# Side-chain swaps in a minibinder against a Sphingomonadaceae SET protein

This site poses a mixed chemical problem: its strands offer backbone hydrogen-bonding groups and greasy valines, with charged and polar residues close by. A binder has to cover the hydrocarbon while accommodating its polar neighbours. The target is nuclear protein SET from Sphingomonadaceae, possibly a single domain of it.

Target sequence: MTSAPDRATARQDDDDEALEVVRLDELRGLGVRARRAFPAGDVIHRFAGVVSETLCQHSLQVDASRHISGTRYIGYLSHGCDPNARLDMTGFTLAALRDIKAGDIVTVDYAATEDRLHRQFACRCAAPACRGWITGRDERPNAEGEQWLATRDVR

Starting 64-residue minibinder: MRPDDEALSDDELERIAEREIAEQLALDPKEIYIDADGRVYDFGEFPSIEEFLEIFRRHFRRSR

The structures and the effects on binding are all computed judgments, and none is measured. Every swap is in the binder, and each step is compared with the parent sequence, the best design up to that point.

## Step 1: threonine in place of Leu13

Predicted affinity falls with Thr13. The original leucine, in the binder's second helix, rests against target Val21 and Tyr76. Threonine is shorter and more polar, so it probably covers that patch poorly, though the variant cannot be placed reliably enough to check.

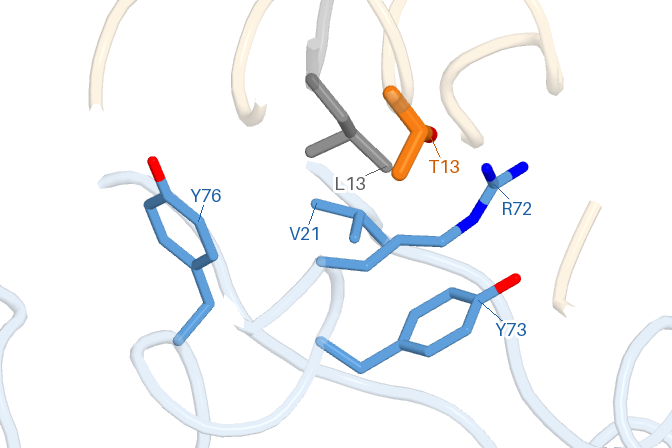
Threonine in place of Leu13 near target Val21, Arg72, Tyr73 and Tyr76, with the old side chain gray, the new one orange and target residues blue. In every panel, a dashed line is a polar contact in that particular model; a bond that most other predictions lack is treated as absent in the text.

## Step 2: methionine in place of Ile32, histidine in place of Tyr33

This pair weakens the modelled interaction. In the binder's strand, Ile32 packs against target Val51 and forms a backbone hydrogen bond with it, while Tyr33 lies over target Ala48, Gly49 and Val50. Both replacements only graze the target, and binder Glu31 also loses its packing on target Val50. The strand seems to loosen, through either swap or both.

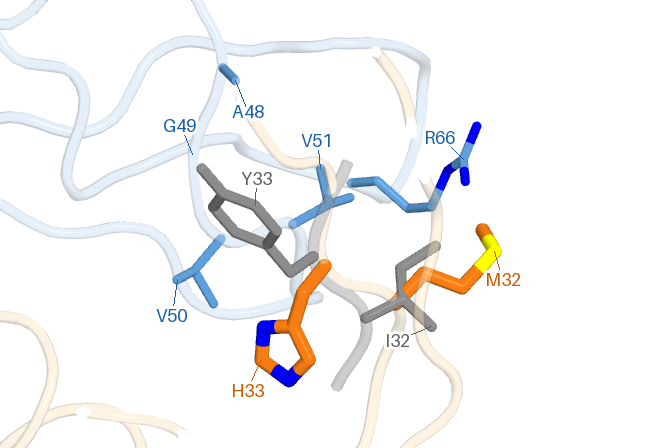
Methionine in place of Ile32 and histidine in place of Tyr33, by target Ala48 to Val51 and Arg66.

## Step 3: glutamine in place of Leu27, aspartate in place of Tyr33

With Gln27 and Asp33, predicted affinity drops. Leu27, in the second helix, only brushes target Thr54, whereas Tyr33 covers a nonpolar stretch ill suited to a small charged group. That makes aspartate the likelier culprit, but the swaps are not separated and the variant's pose is uncertain.

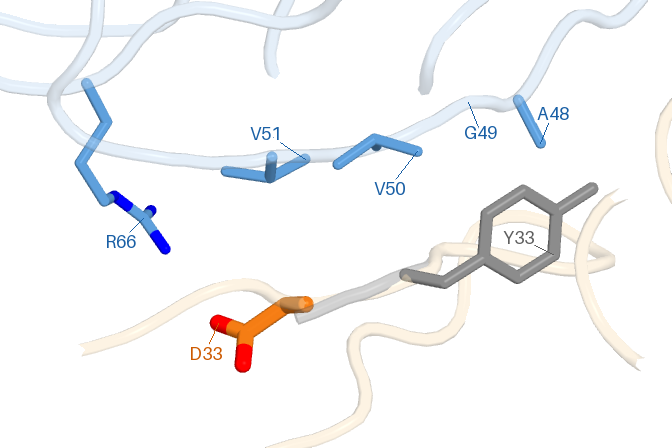
Aspartate in place of Tyr33, by target Ala48 to Val51 and Arg66.

## Step 4: serine in place of Glu20, leucine in place of Phe60

The modelled interaction gets much weaker with these two. Binder Glu20, in the second helix, hydrogen-bonds to target His58. Phe60, in the third, packs against target Arg72 and hydrogen-bonds to it through the backbone. No dependable pose emerges, but serine may lack the reach, and leucine has no flat ring to offer an arginine.

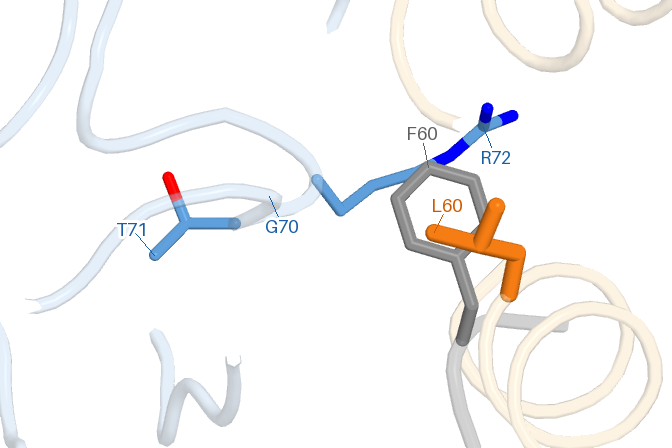
Leucine in place of Phe60, by target Gly70, Thr71 and Arg72.

## Step 5: glycine in place of Ile32

Gly32 lowers predicted affinity and leaves the pose unresolved. Glycine could still make the backbone hydrogen bond to target Val51, but it has no side chain to pack there and is a poor strand former. Isoleucine's branched shape probably helps hold the strand in position.

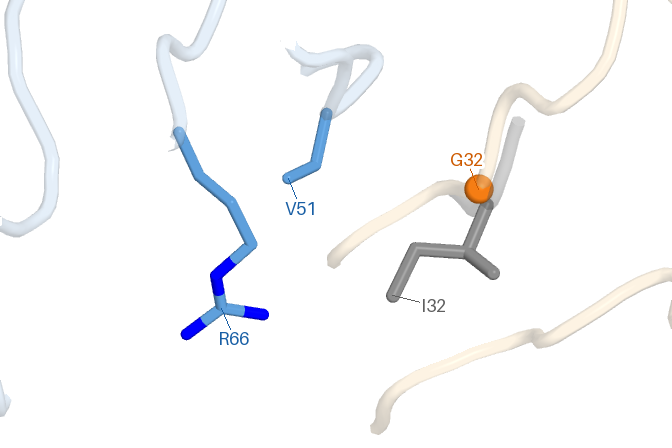
Glycine in place of Ile32, by target Val51 and Arg66.

## Step 6: isoleucine in place of Leu13, tyrosine in place of Arg61

Predicted affinity falls sharply with this combination. Leu13 sits on target Val21 and Tyr76, while Arg61, in the third helix, hardly meets target Arg72. Isoleucine branches closer to the backbone than leucine and may fit the helix and patch less well. Without a trustworthy pose or separate swaps, the blame stays shared.

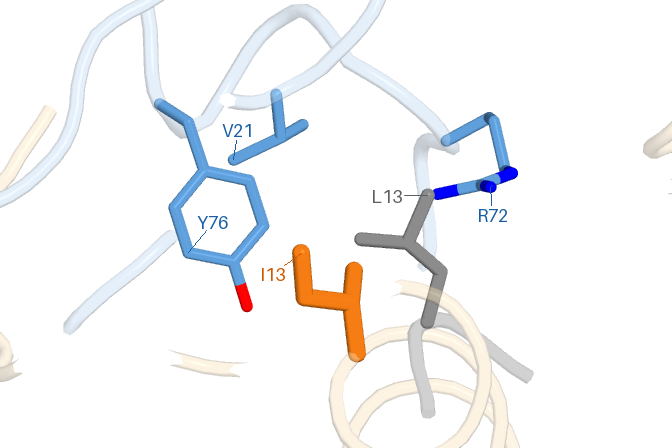
Isoleucine in place of Leu13, by target Val21, Arg72 and Tyr76.

## Step 7: glutamate in place of Phe60, threonine in place of Ser63

Together these make the modelled interaction far weaker. Ser63, late in the third helix, only skims target His45 and Arg72. Glutamate might seem a natural partner for that arginine, but the variant finds no convincing pose. Losing the Phe60 ring may cost more than the charge offers.

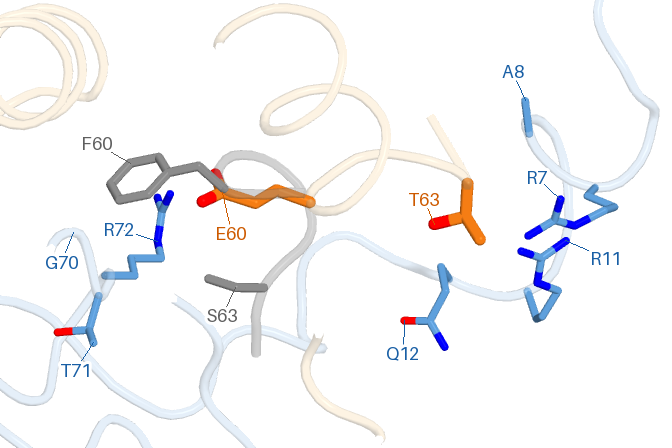
Glutamate in place of Phe60 and threonine in place of Ser63, laid onto the parent's pose, with target Arg11 and Gly70 to Arg72 among the residues drawn.

## Step 8: methionine in place of Leu13, valine in place of Ile21

Predicted affinity declines with Met13 and Val21. Both swaps alter the second helix's contact face, where Leu13 meets target Val21 and Tyr76, and Ile21 meets target Val50 and Gly70. Both stay hydrophobic, hinting that shape matters, but the pose is unreliable and neither can be judged alone.

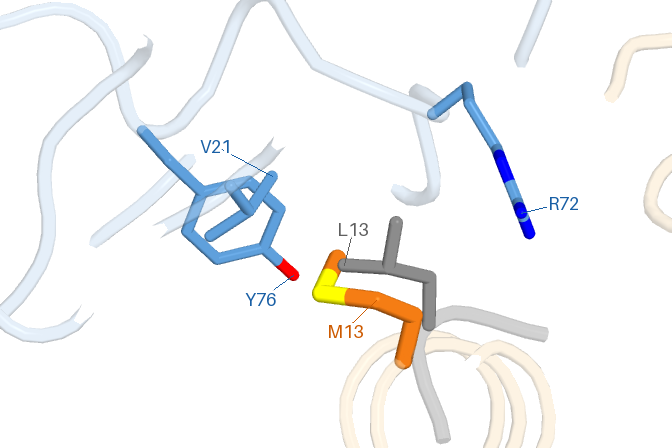
Methionine in place of Leu13, by target Val21, Arg72 and Tyr76.

## Step 9: methionine in place of Ile32, tyrosine in place of Arg61

The modelled interaction weakens with this pairing, and its geometry is uncertain. Flexible methionine may support the strand against target Val51 less well than isoleucine, which would fit step 2. However, Tyr61 also appears in step 6, so it could contribute despite the original arginine's marginal contact.

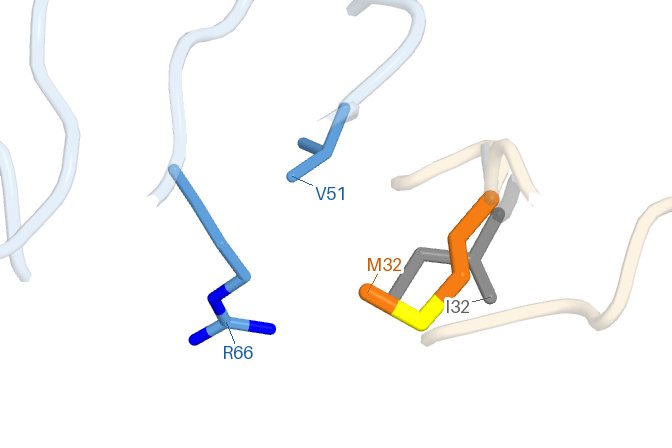
Methionine in place of Ile32, by target Val51 and Arg66.

## Step 10: serine in place of Ile21

Ser21 brings predicted affinity down. Isoleucine covers target Val50 and Gly70, and a small hydroxyl-bearing side chain is a poor substitute on such a surface. The likely cost is lost hydrophobic packing, although no firm pose confirms it.

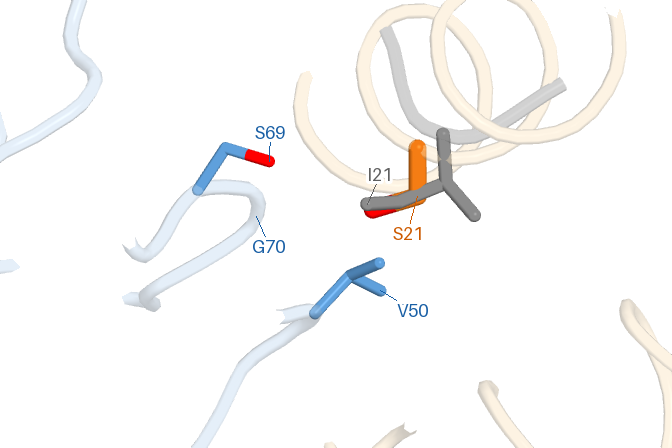
Serine in place of Ile21, by target Val50, Ser69 and Gly70.

## Step 11: leucine in place of Phe52

With Leu52, the modelled interaction is weaker and the binder has no secure placement. Phe52, in the third helix, makes only glancing contact with target Val50, so the contacts do not explain this. The ring may support the binder's own fold.

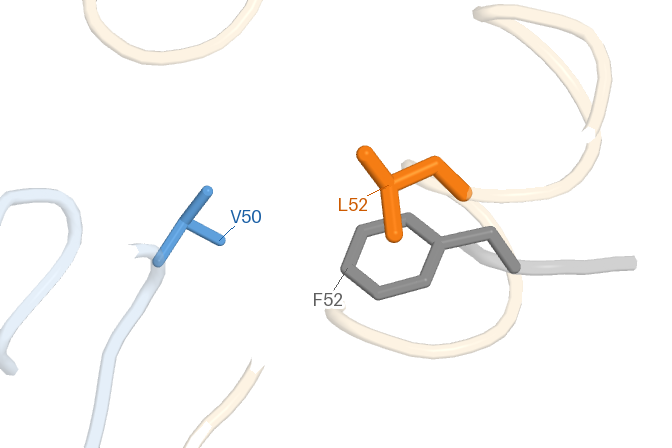
Leucine in place of Phe52, by target Val50.

## Step 12: valine in place of Ile16, arginine in place of Phe60

These swaps reduce predicted affinity. Ile16, in the second helix, scarcely reaches target Tyr76. Arg60 would put a positive charge beside target Arg72 where a ring used to pack. That is a plausible penalty, though the pose is doubtful and valine may share responsibility.

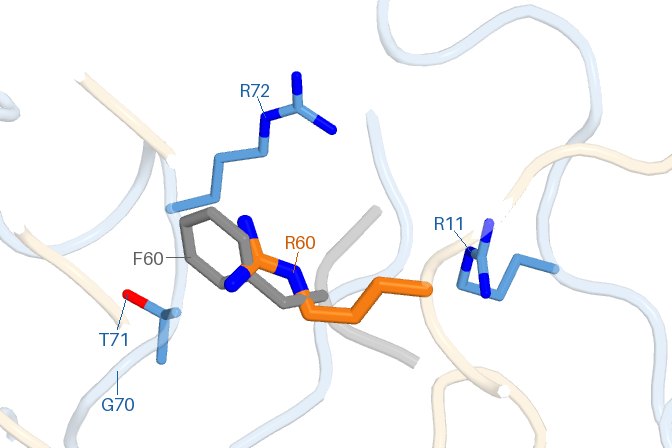
Arginine in place of Phe60, by target Arg11, Gly70, Thr71 and Arg72.

## Step 13: lysine in place of Glu20, leucine in place of Ile21

A large fall in predicted affinity follows these swaps. Lysine cannot accept a hydrogen bond from target His58 as glutamate can, and leucine changes the shape presented to target Val50 and Gly70. Either could matter, and there is no credible pose to distinguish them.

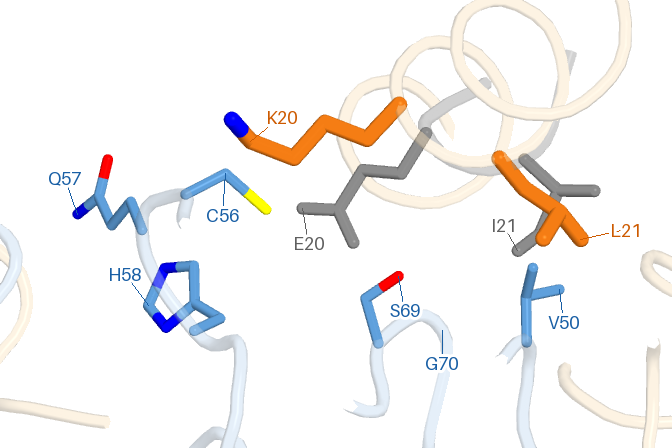
Lysine in place of Glu20 and leucine in place of Ile21, by target Val50, His58, Ser69 and Gly70.

## Step 14: valine in place of Gln24

Val24 makes the modelled interaction stronger. Gln24, in the second helix, hydrogen-bonds to target Ser52, Ser69 and the Thr54 backbone. Valine gives those up and packs against target Val50 and Ser69. Exposed hydrogen bonds compete with water, so a compact nonpolar contact may be worth more here.

The pose also shifts. Binder Asp5, Leu8 and Ile16 gain packing on target Ile105, Val22 and Tyr76, respectively. Binder Leu8 loses its backbone bond to target Val21, Leu13 loses its packing on that valine, and Asp10 loses its salt bridge to target Arg72. The gain may therefore be more than local. This variant becomes the parent sequence.

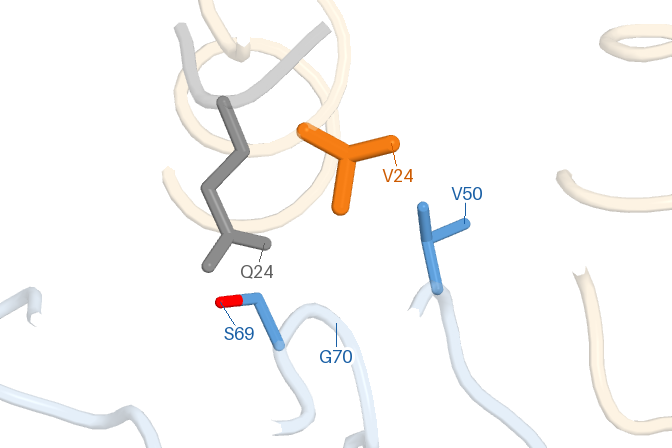
Valine in place of Gln24, with the old binder laid onto the new pose, by target Val50, Ser69 and Gly70.

## Step 15: valine in place of Ala7

Predicted affinity goes down with Val7. This loop alanine lightly touches target Val22 and Arg33, whereas valine packs against target Glu20. The pose moves, restoring the three contacts lost in step 14. Meanwhile, binder Asp5 and Leu8 lose their new packing, and binder Glu12 loses a salt bridge to target Arg23. This exchange offers no clear explanation, and the parent sequence stays.

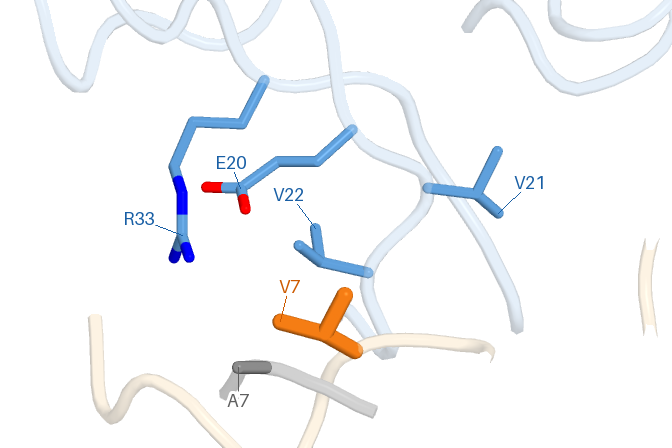
Valine in place of Ala7, by target Glu20, Val21, Val22 and Arg33.

## Step 16: alanine in place of Glu31, glutamate in place of Asp37

The modelled interaction gets much stronger with this pair of loop swaps. In the parent sequence, Glu31 forms a backbone bond with target Val51 and packs on target Ser52, but sits near the like-charged target Glu53. Alanine touches that strand only lightly and removes the charge. Asp37 has a salt bridge to target Arg11, while Glu37 makes no lasting contact.

Relief of repulsion is a reasonable guess, though neither swap is isolated. The pose shifts too, recovering the three contacts lost in step 14 and surrendering the three gained there. Both swaps join the parent sequence.

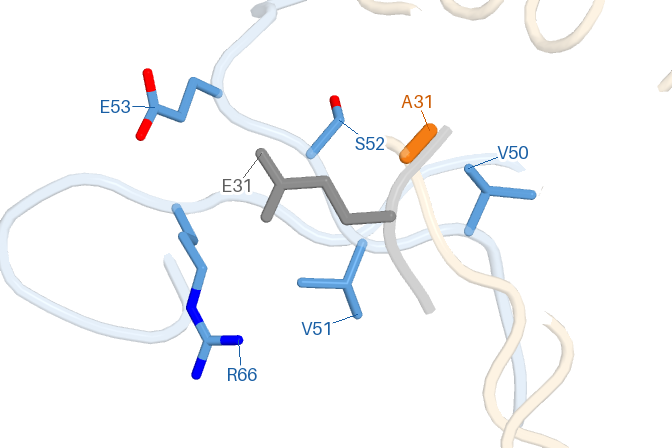
Alanine in place of Glu31, by target Val50 to Glu53 and Arg66.

## Step 17: isoleucine in place of Ala7, tryptophan in place of Phe60

Predicted affinity holds about level with Ile7 and Trp60. Isoleucine packs on target Glu20, which alanine only grazes. Tryptophan keeps both of phenylalanine's contacts with target Arg72 and adds target Thr71, consistent with an aromatic ring suiting this spot. Elsewhere, gains and losses may cancel: binder Ala17 gains packing on target Gly70, for example, while binder Phe56 loses it. Neither swap is kept.

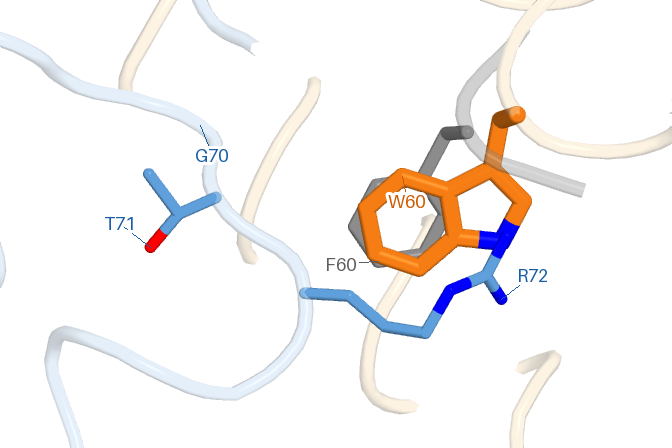
Tryptophan in place of Phe60, by target Gly70, Thr71 and Arg72.

## Step 18: asparagine in place of Glu6

Asn6 leaves the modelled interaction essentially unchanged. This first-helix position keeps its packing on target Val22 and its backbone bond to target Arg23. The salt bridge to target Arg33 becomes a hydrogen bond, and another forms to the Arg23 backbone. The charge therefore seems dispensable, but the parent sequence retains glutamate.

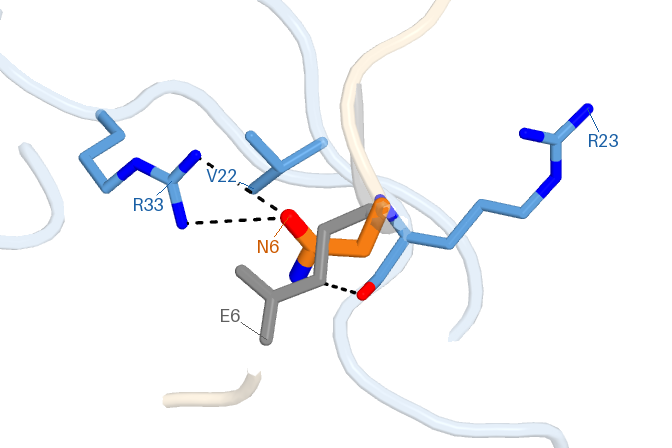
Asparagine in place of Glu6, by target Val22, Arg23 and Arg33.

## Step 19: valine in place of Ile21, glutamine in place of Ser63

Predicted affinity rises with Val21 and Gln63. Where serine barely reaches the target, glutamine hydrogen-bonds to the target Ala48 backbone and packs on target Ala48 and Arg72. Valine keeps isoleucine's contact with target Val50 but gives up target Ser69 and Gly70. Binder Ala17 now packs on that glycine, while binder Phe52 loses packing on target Val50.

Glutamine's reach is an appealing explanation, but the swaps are not separated. Valine also appears in step 8, so its effect may depend on its companions. Both are carried forward.

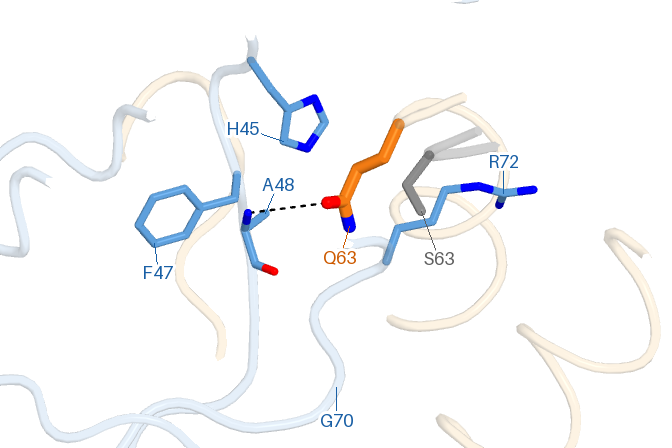
Glutamine in place of Ser63, by target His45, Phe47, Ala48, Gly70 and Arg72.

## The resulting design

The step 19 variant is the best overall, carrying Val21, Val24, Ala31, Glu37 and Gln63. Its predicted binding is far stronger than the starting design's, and its interface is confidently modelled. Val24 now rests against target Thr54.

Final sequence: MRPDDEALSDDELERIAEREVAEVLALDPKAIYIDAEGRVYDFGEFPSIEEFLEIFRRHFRRQR

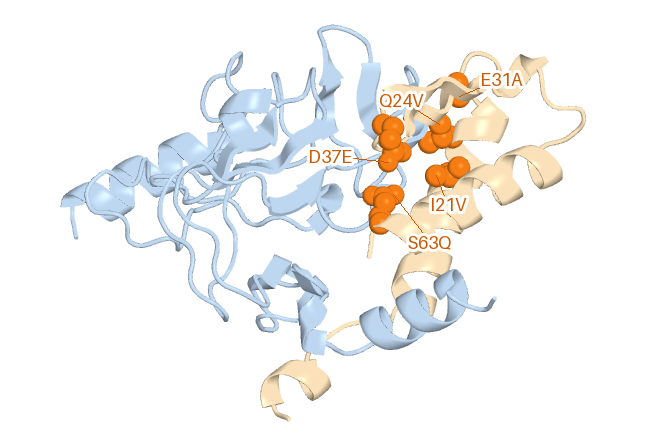
The final complex, with the target pale blue, the binder pale orange and side chains that differ from the start as orange spheres.

## What this target wants

The predictions favor a binder strand whose Ile32 and Ile34 pair with the backbone of target Val51 and Gly49, with Tyr33 covering target Ala48 to Val50. Binder Glu6 and Leu8 add backbone pairing at target Arg23 and Val21.

On the helices, they favor leucine at 13 against target Val21 and Tyr76, compact branched hydrophobes at 21 and 24, and an aromatic ring at 60 against target Arg72. Phe52 is worth retaining too. With less certainty, since the evidence comes from paired swaps, they favor glutamate at 20 for target His58, a small neutral residue at 31, and glutamine at 63 to reach target Ala48.

The modelled results argue against small polar residues at 13 and 21 and glycine at 32. More tentatively, they discourage a charge at 33 or 60, or an acid beside target Glu53.